How mutations play out in a nanobody against a DUF4440 domain-containing protein

Target, DUF4440 domain-containing protein: MKSLVLGLLCASLACTSFANNDQQQLEEKVSALRSAMIEGDRKALLALSAPQLSYGHSSGTMEDQAAFVEKIASGKSDFVTMDLREQTITISGDTALVRHNLKADIKDGGVPNTIELGILLVWQKQAGDWKLLARQAFKFPPKN
Binder, the starting nanobody: EVQLVESGGGLVQAGGSLRLSCVASGIIDSDGYYAWYRQPPGNERDWVATIYGGYTSYADSVKGRFTVSRDNAKNTLYLQMNSLEPEDTATYYCWDFSRDIWGQGTLVTVSS

Modelled complex:
Amino acid sequence: MKSLVLGLLCASLACTSFANNDQQQLEEKVSALRSAMIEGDRKALLALSAPQLSYGHSSGTMEDQAAFVEKIASGKSDFVTMDLREQTITISGDTALVRHNLKADIKDGGVPNTIELGILLVWQKQAGDWKLLARQAFKFPPKN
Amino acid sequence: EVQLVESGGGLVQAGGSLRLSCVASGIIDSDGYYAWYRQPPGNERDWVATIYGGYTSYADSVKGRFTVSRDNAKNTLYLQMNSLEPEDTATYYCWDFSRDIWGQGTLVTVSS
Repeated sequence: MKSLVLGLLCASLACTSFANNDQQQLEEKVSALRSAMIEGDRKALLALSAPQLSYGHSSGTMEDQAAFVEKIASGKSDFVTMDLREQTITISGDTALVRHNLKADIKDGGVPNTIELGILLVWQKQAGDWKLLARQAFKFPPKN
Repeated sequence: EVQLVESGGGLVQAGGSLRLSCVASGIIDSDGYYAWYRQPPGNERDWVATIYGGYTSYADSVKGRFTVSRDNAKNTLYLQMNSLEPEDTATYYCWDFSRDIWGQGTLVTVSS
């Protein structure tokens, strides 16, 4: 849907196409994950994640794929808004590391709160499709 | 067209056990994602357990008491429920993620 590729009429078209393909796919996957988490979309969350998913909370709690998906889909873990900033993507073969800063309004267990966290996402290409293999959230140090 | 049929529900005293079955009219995928949910009277449907390939996962409220399994030769998913409590009273459903189909449900009533 994005027409950003339309301006590629030079000798570097092939190189640009390869770089944009994986980079663009990962950007779309991160955006889809954000939307699925906000909407509580069980099917989308299952489709975006690997069966081996390791989901780490900033509290130190760890969840597998099913537990993560069900907490989001049930609303027990509820992202009302999710603002992602300073995103970087590093691709190494079939592995991609995505980092961003998250600011979110949440209602976990129905209790409103606003959080700011650092996020690492690990994506792995499985059967030609990028799947979320790990997500780790961490708290920033207290402001000095 | 694949259908799922749950059975094995009934009335049981607290502390008792039941085994629920979910029989598919088609092949159960050995690598597929299947789950059990339950709907207590007057409440929303809650996740109970998942089996996905060789992985199993359980809701905190049933961990250690319930076991999900499958028998691919019989196209059947099982939910073994031990140490039942009155709070386990619900209609239990099985779900096939890839086909997005649900069974009709089987009622479990746990009396004190």

Every structure, contact and outcome described here is a computer prediction, not a laboratory result. Residues are numbered sequentially along each chain, not by an antibody numbering scheme.

The starting nanobody serves as the first working design, and the first design to be compared with it carries Y52V, S57Y and F97Y. Together these mutations are expected to reduce affinity sharply. In the working design, Y52 and S57 sit in CDR2, where Y52 lies against the target's P51 and Q65 and S57 hydrogen-bonds to the target's D64. F97, in CDR3, rests on K43 and L46 of a target helix. With all three changed, the model finds no reliable placement for the binder. One plausible reason is that V52 is too small to cover what the tyrosine covered, though the trio cannot be separated. The working design stays as it was.

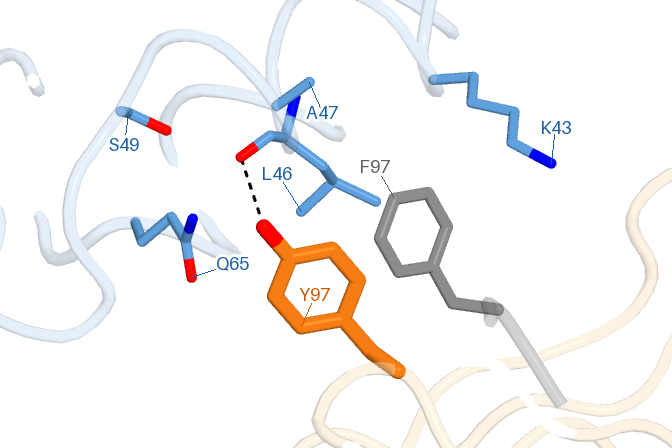
F97Y near K43, L46 and A47 of the target, with the old side chain in gray, the new one in orange and the target's residues in blue. These views use one predicted model apiece and draw its polar contacts as dashes; only those that persist from model to model count as bonds in the text.

The second design combines Y52F, F97Q and D100E, and it too is expected to reduce affinity by a wide margin. Y52F keeps the aromatic ring but drops the hydroxyl. F97Q replaces a greasy ring with a polar side chain next to the target's L46. D100E, in CDR3, keeps the negative charge that forms a salt bridge with the target's K43, but on a longer side chain. The binding pose is no longer predicted with confidence. The polar Q97 may suit L46 poorly, but the design does not show which mutation does the harm. None is kept.

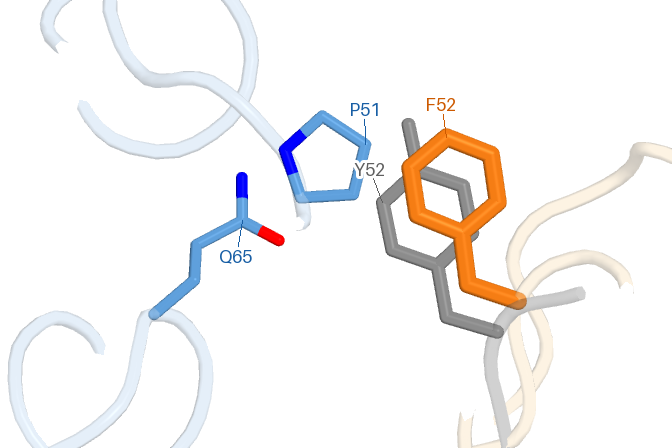
Y52F beside P51 and Q65 of the target.

Next come Y33G, S57R and D100N, a set expected to reduce affinity severely. Y33, in CDR1, lies against the target's L46, and glycine has no side chain to replace it. S57R puts a large positive group where a small serine hydrogen-bonds to D64. D100N removes the charge that pairs with K43. The model cannot dock this version with any certainty. Losing both the CDR1 ring and the CDR3 charge probably weakens the hold on the helix carrying K43 and L46, although the share of each mutation is unknown. The working design is unchanged.

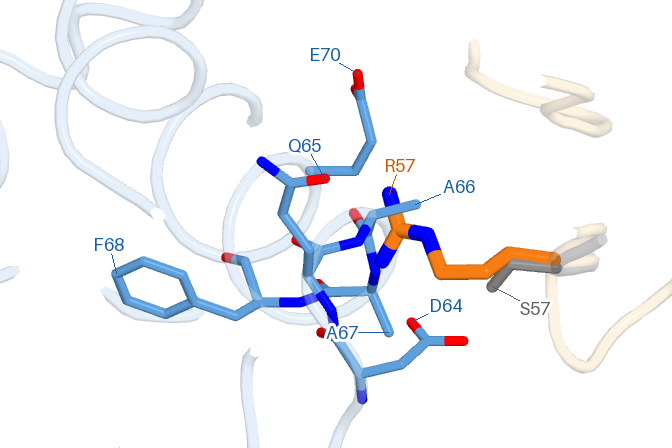
S57R laid onto the earlier design's pose, near D64, Q65 and A66 of the target.

The fourth design carries Y33F, T50H and D100E. It is expected to reduce affinity greatly. Y33F is a modest change, trading a tyrosine for a ring without the hydroxyl. T50, in CDR2, sits against the target's small A66, and histidine is considerably bulkier. D100E keeps the charge facing K43 while lengthening its side chain. No dependable pose comes out of the prediction. Crowding by H50 near A66 is one possible cause, but it was not tested alone. All three mutations are dropped.

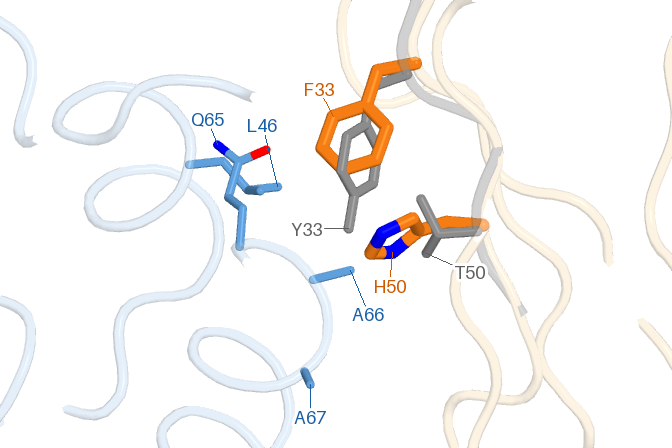
Y33F and T50H laid onto the earlier design's pose, near L46, Q65 and A66 of the target.

The fifth design makes a single mutation, F97Y. On its own, it is expected to enhance affinity. Y97 keeps the contacts F97 had with the target's K43 and L46, and elsewhere the binder's Y55, in CDR2, now touches the target's P51. Tyrosine keeps the aromatic ring and adds a polar hydroxyl, which probably suits a spot where a greasy leucine sits beside a charged lysine. Because F97Y stands alone here, the gain is its own, and it shows that this mutation was not enough by itself to spoil the first design. Y97 is carried forward.

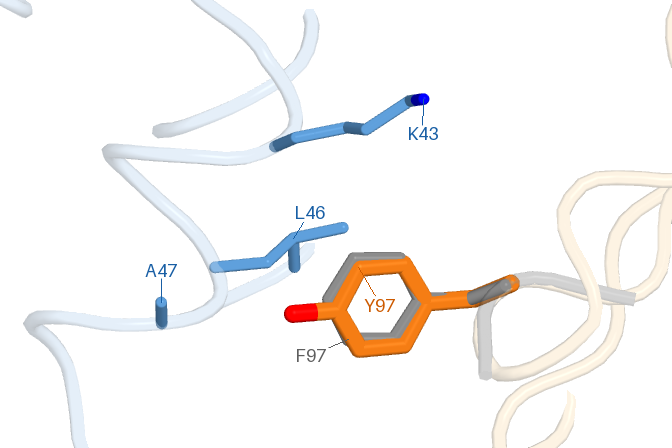
F97Y beside K43, L46 and A47 of the target.

On this new working design, G32V, Y55I and S98E are tried together. The set is expected to reduce affinity drastically. G32 in CDR1 and S98 in CDR3 have no lasting contact with the target, while Y55 rests on P51. Valine adds bulk at position 32, isoleucine swaps a ring for a branched greasy chain at 55, and glutamate brings a negative charge to 98. The binder loses its trusted position on the target. Nothing in the old contacts explains so large a drop, so the cause stays open. The working design keeps G32, Y55 and S98.

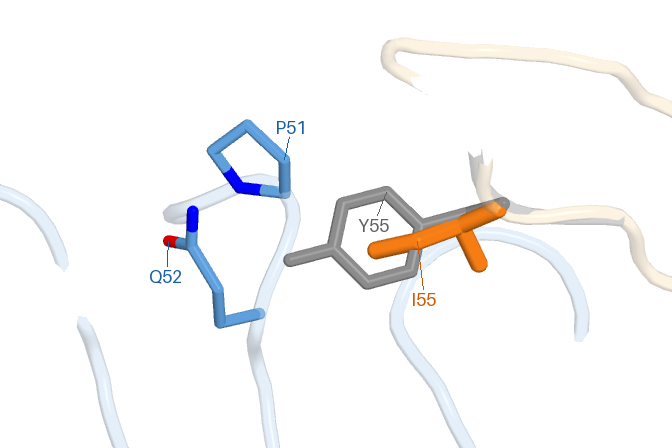
Y55I near P51 and Q52 of the target.

The seventh design changes three CDR3 residues: W95E, Y97L and S98E. As a group, they are expected to enhance affinity. W95 had covered the target's R42 and L46, and E95 makes no lasting contact. L97 still sits on L46 but no longer on K43, which E98 now grazes. Elsewhere, Y33 gains a hydrogen bond and close contact with Q65, and Y52 reaches A66, while Y37 in the framework keeps its hydrogen bond to R42 but loses its packing there. A likely reason for the gain is that a slimmer CDR3 lets the tyrosines of the other loops settle closer, with the greasy L97 still matched to L46. The credit belongs to the group, and all three mutations are carried forward.

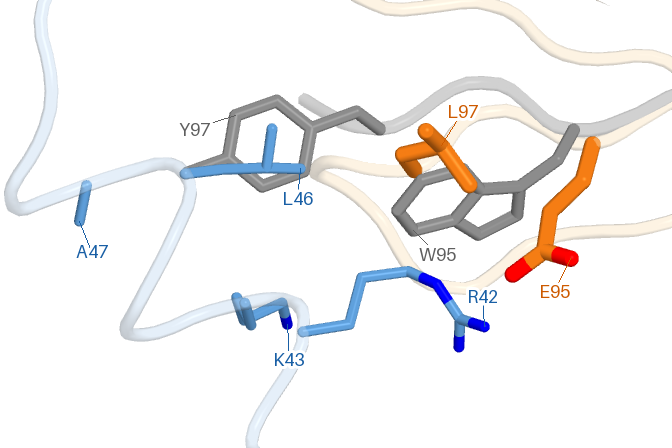
W95E and Y97L near R42, K43 and L46 of the target.

The eighth design tests Y33H, S57Y and L97E, and is expected to reduce affinity heavily. Y33 now both hydrogen-bonds to Q65 and lies against it and L46. Histidine is smaller and more polar. S57Y puts a bulky ring where serine bonds to D64, and L97E places a negative charge against L46. The prediction gives no firm binding pose. A charged side chain is a poor match for a greasy leucine, which may account for part of the loss, but the three mutations cannot be told apart. The working design stands.

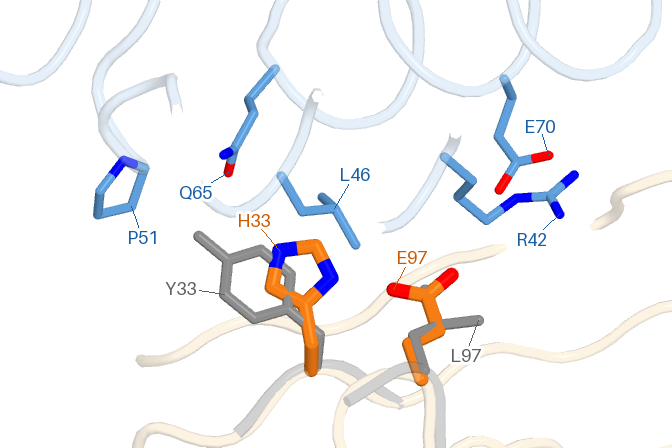
Y33H and L97E laid onto the earlier design's pose, near R42, L46 and Q65 of the target.

Y55I returns in the ninth design, this time alone. It is expected to reduce affinity strongly. In the working design, Y55 lies against the target's P51. Isoleucine is also greasy and could in principle touch a proline, yet the model can no longer place the binder with confidence. The contacts do not explain why such a local change costs so much. What the design does show is that, in this background, the mutation is harmful by itself. Y55 remains.

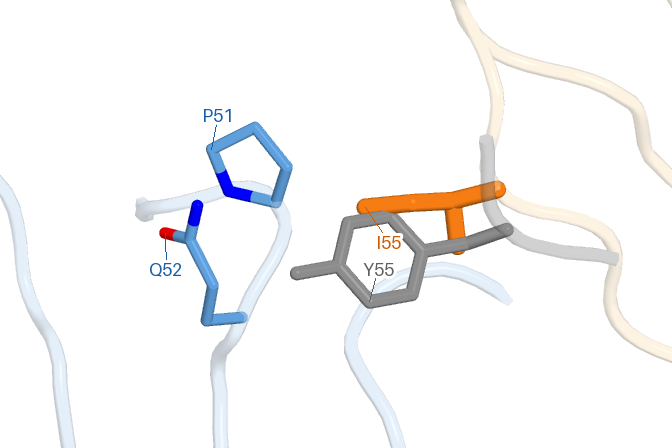
Y55I beside P51 and Q52 of the target.

The tenth design brings Y52H, Y55L and L97S. This combination is expected to reduce affinity markedly, with no trustworthy pose. Y52 spans P51, Q65 and A66 of the target, and histidine offers a smaller, more polar ring. Y55L replaces the ring on P51 with a flexible greasy chain. L97S leaves a short polar side chain facing L46. Losing greasy surface at both 52 and 97 is a reasonable explanation, though not a proven one, since the mutations came together. None is adopted.

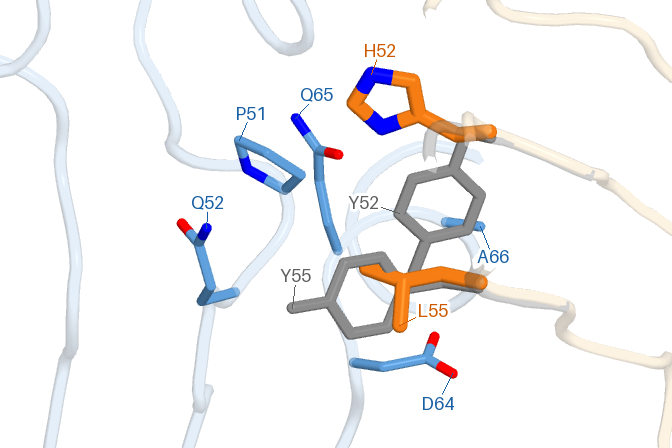
Y52H and Y55L laid onto the earlier design's pose, near P51, Q65 and A66 of the target.

The eleventh design carries Y33W, T50I and D100Q, and is expected to reduce affinity substantially. Tryptophan is larger than the tyrosine that fits against L46 and Q65. Isoleucine is bulkier than the threonine resting on A66. D100Q removes a negative charge, although D100 by now has only marginal contact with K43. The model fails to settle on a pose. Extra bulk at 33 and 50 may be hard to fit beside the target's helices, but neither mutation is isolated. The working design keeps its original residues.

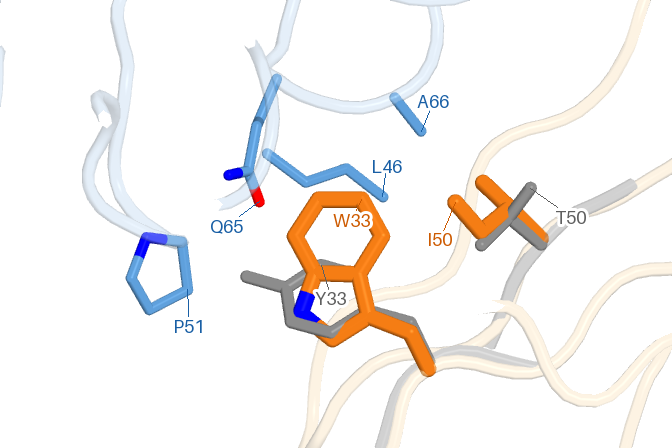
Y33W and T50I laid onto the earlier design's pose, near L46, Q65 and A66 of the target.

The twelfth design pairs Y33I with S57H and D100E. It is expected to reduce affinity profoundly. Isoleucine can offer greasy surface to L46, but its side chain cannot form the hydrogen bond that Y33 makes with Q65. Histidine is larger than the serine bonded to D64, and glutamate lengthens the acidic side chain near K43. The binder's placement becomes uncertain. The lost bond to Q65 is a likely contributor, with the rest of the blame unassigned. Nothing is carried forward.

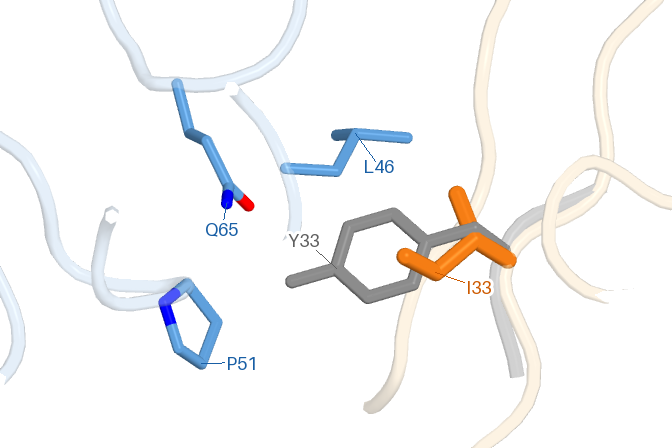
Y33I laid onto the earlier design's pose, near L46, P51 and Q65 of the target.

In the thirteenth design, Y33F, Y52F and L97Q come together, and they are expected to reduce affinity by a large amount. The two phenylalanines keep their rings but lose their hydroxyls, and F33 cannot make the side-chain hydrogen bond to Q65. L97Q sets a polar group against L46. A confident pose is missing once more. The likely trouble is a mix of lost polar contact at Q65 and lost greasy contact at L46, but the design cannot weigh one against the other. The working design is retained.

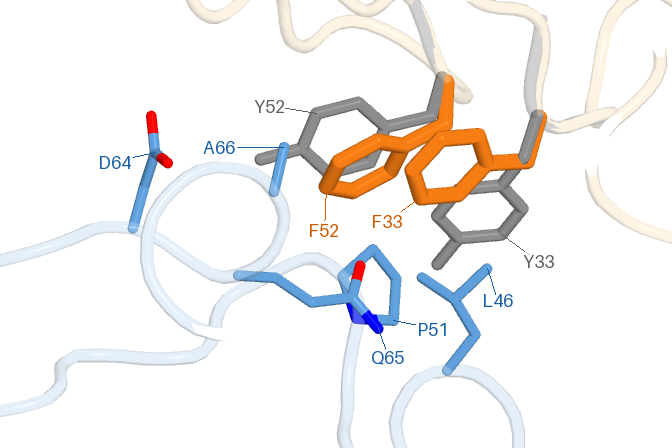
Y33F and Y52F laid onto the earlier design's pose, near L46, P51 and Q65 of the target.

The fourteenth design has Y33D, Y55L and S57G. Its mutations are expected to reduce affinity very considerably. Y33D swaps a broad ring for a short, charged side chain facing L46 and Q65. Y55L changes the contact with P51, and S57G removes the side chain that hydrogen-bonds to D64. The model offers no pose worth relying on. An acidic group beside L46, together with the lost serine, gives a sensible reason for the drop, although the effects remain tangled. All three positions stay as they were.

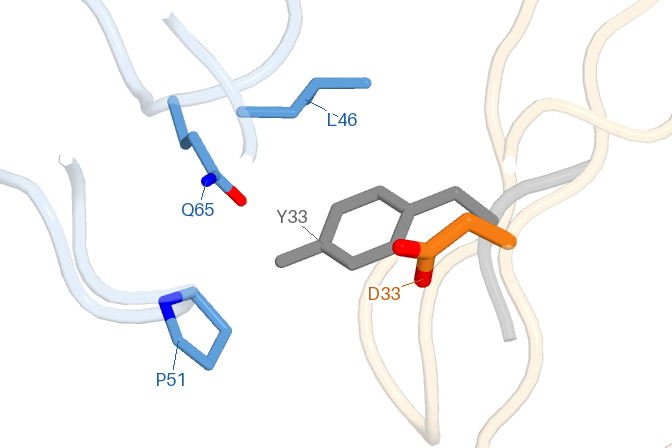
Y33D laid onto the earlier design's pose, near L46, P51 and Q65 of the target.

The fifteenth design repeats Y33F and Y52F, now with Y55S. It is expected to reduce affinity to a large degree. The hydroxyls at 33 and 52 go, and at 55 a small polar serine replaces the ring resting on P51. The predicted complex loses its definition. Since the pair of phenylalanines also failed alongside L97Q, the missing hydroxyls are a fair suspect, but each time a third mutation was present. The tyrosines at 33, 52 and 55 are kept.

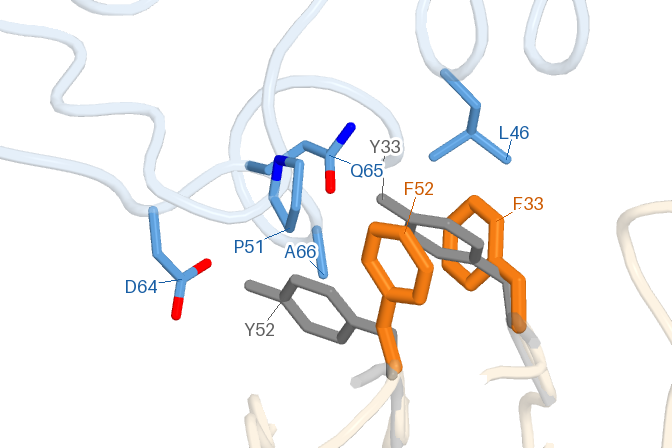
Y33F and Y52F laid onto the earlier design's pose, near L46, P51 and Q65 of the target.

The sixteenth design introduces Y33R, Y55N and T56E, and is expected to reduce affinity steeply. Arginine puts a long positive side chain where Y33 meets L46 and Q65. Asparagine is polar and lacks the ring that covers P51. T56, in CDR2, only brushes the target's D64, and glutamate brings a negative charge toward that aspartate. No convincing pose emerges. Repulsion between like charges at E56 and D64 is possible, as is the loss of the two rings. The working design does not change.

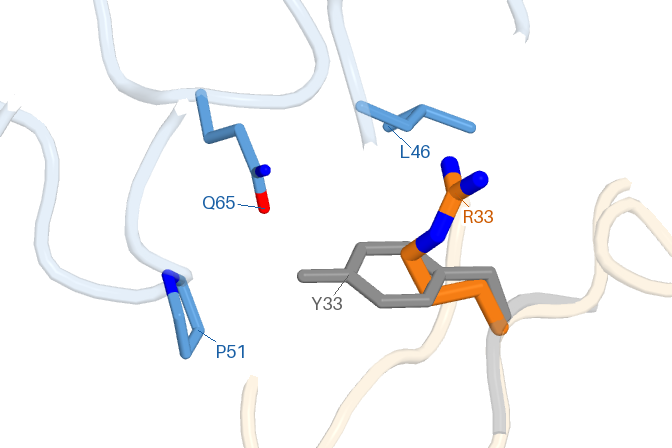
Y33R laid onto the earlier design's pose, near L46, P51 and Q65 of the target.

The seventeenth design joins G32V, Y55I and D100P, and is expected to enhance affinity. I55 keeps the contact with P51. V32 has no lasting contact with the target, and P100 gives up the slight one D100 had with K43. L97 now reaches R42 as well as L46, while Y52 lets go of Q65 and A66 but stays on P51. Y55I alone was harmful, so G32V, D100P or both must offset that harm. Proline stiffens a chain, so it may steady CDR3, but the contacts do not settle the matter. All three mutations are carried forward.

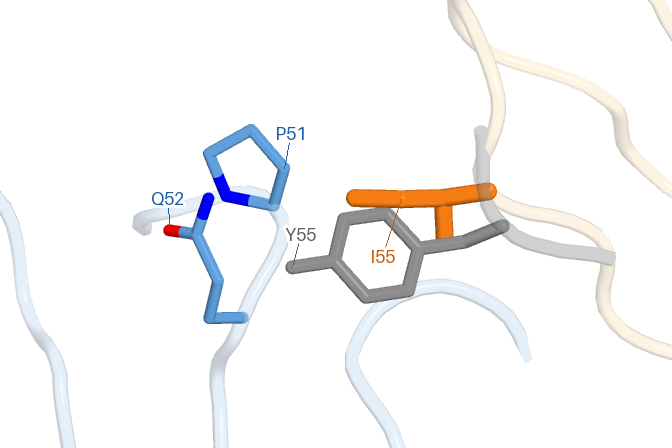
Y55I beside P51 and Q52 of the target.

This is the best design overall, and it is expected to have far higher affinity than the starting nanobody. It differs from the start by G32V, Y55I, W95E, F97L, S98E and D100P.

Binder, the best design: EVQLVESGGGLVQAGGSLRLSCVASGIIDSDVYYAWYRQPPGNERDWVATIYGGITSYADSVKGRFTVSRDNAKNTLYLQMNSLEPEDTATYYCEDLERPIWGQGTLVTVSS

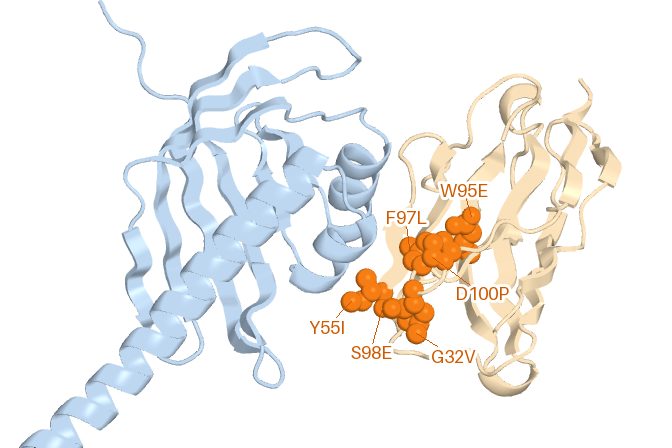
The whole complex, with the target in pale blue, the binder in pale orange and the side chains that differ from the start as orange spheres.

What this target wants, according to the predictions, is a greasy CDR3 contact on L46, flanked by polar and charged partners. Position 97 supplies the greasy part: phenylalanine, tyrosine and leucine all appear in working designs, while glutamine, glutamate and serine appear only in failures, always with other mutations. Nearby, E98 forms a salt bridge with K43 in the best design, so a negative charge there is favored. W95 proves dispensable, at least when 97 and 98 change with it.

At 33, the predictions favor tyrosine, which touches L46 and hydrogen-bonds to Q65. Every replacement tried there failed, though never alone. The same caution applies to Y52 on P51, to T50 beside A66, and to S57, whose small polar side chain bonds to D64. Y37, bonded to R42 and E70, and W47, against A66, A67 and E70, were never varied and are best left in place.

Position 55 needs a side chain that covers P51, but its neighbors matter: isoleucine fails alone and works with G32V and D100P. The predictions advise against polar or charged groups facing L46, added bulk near A66 or D64, and judging a mutation apart from its background.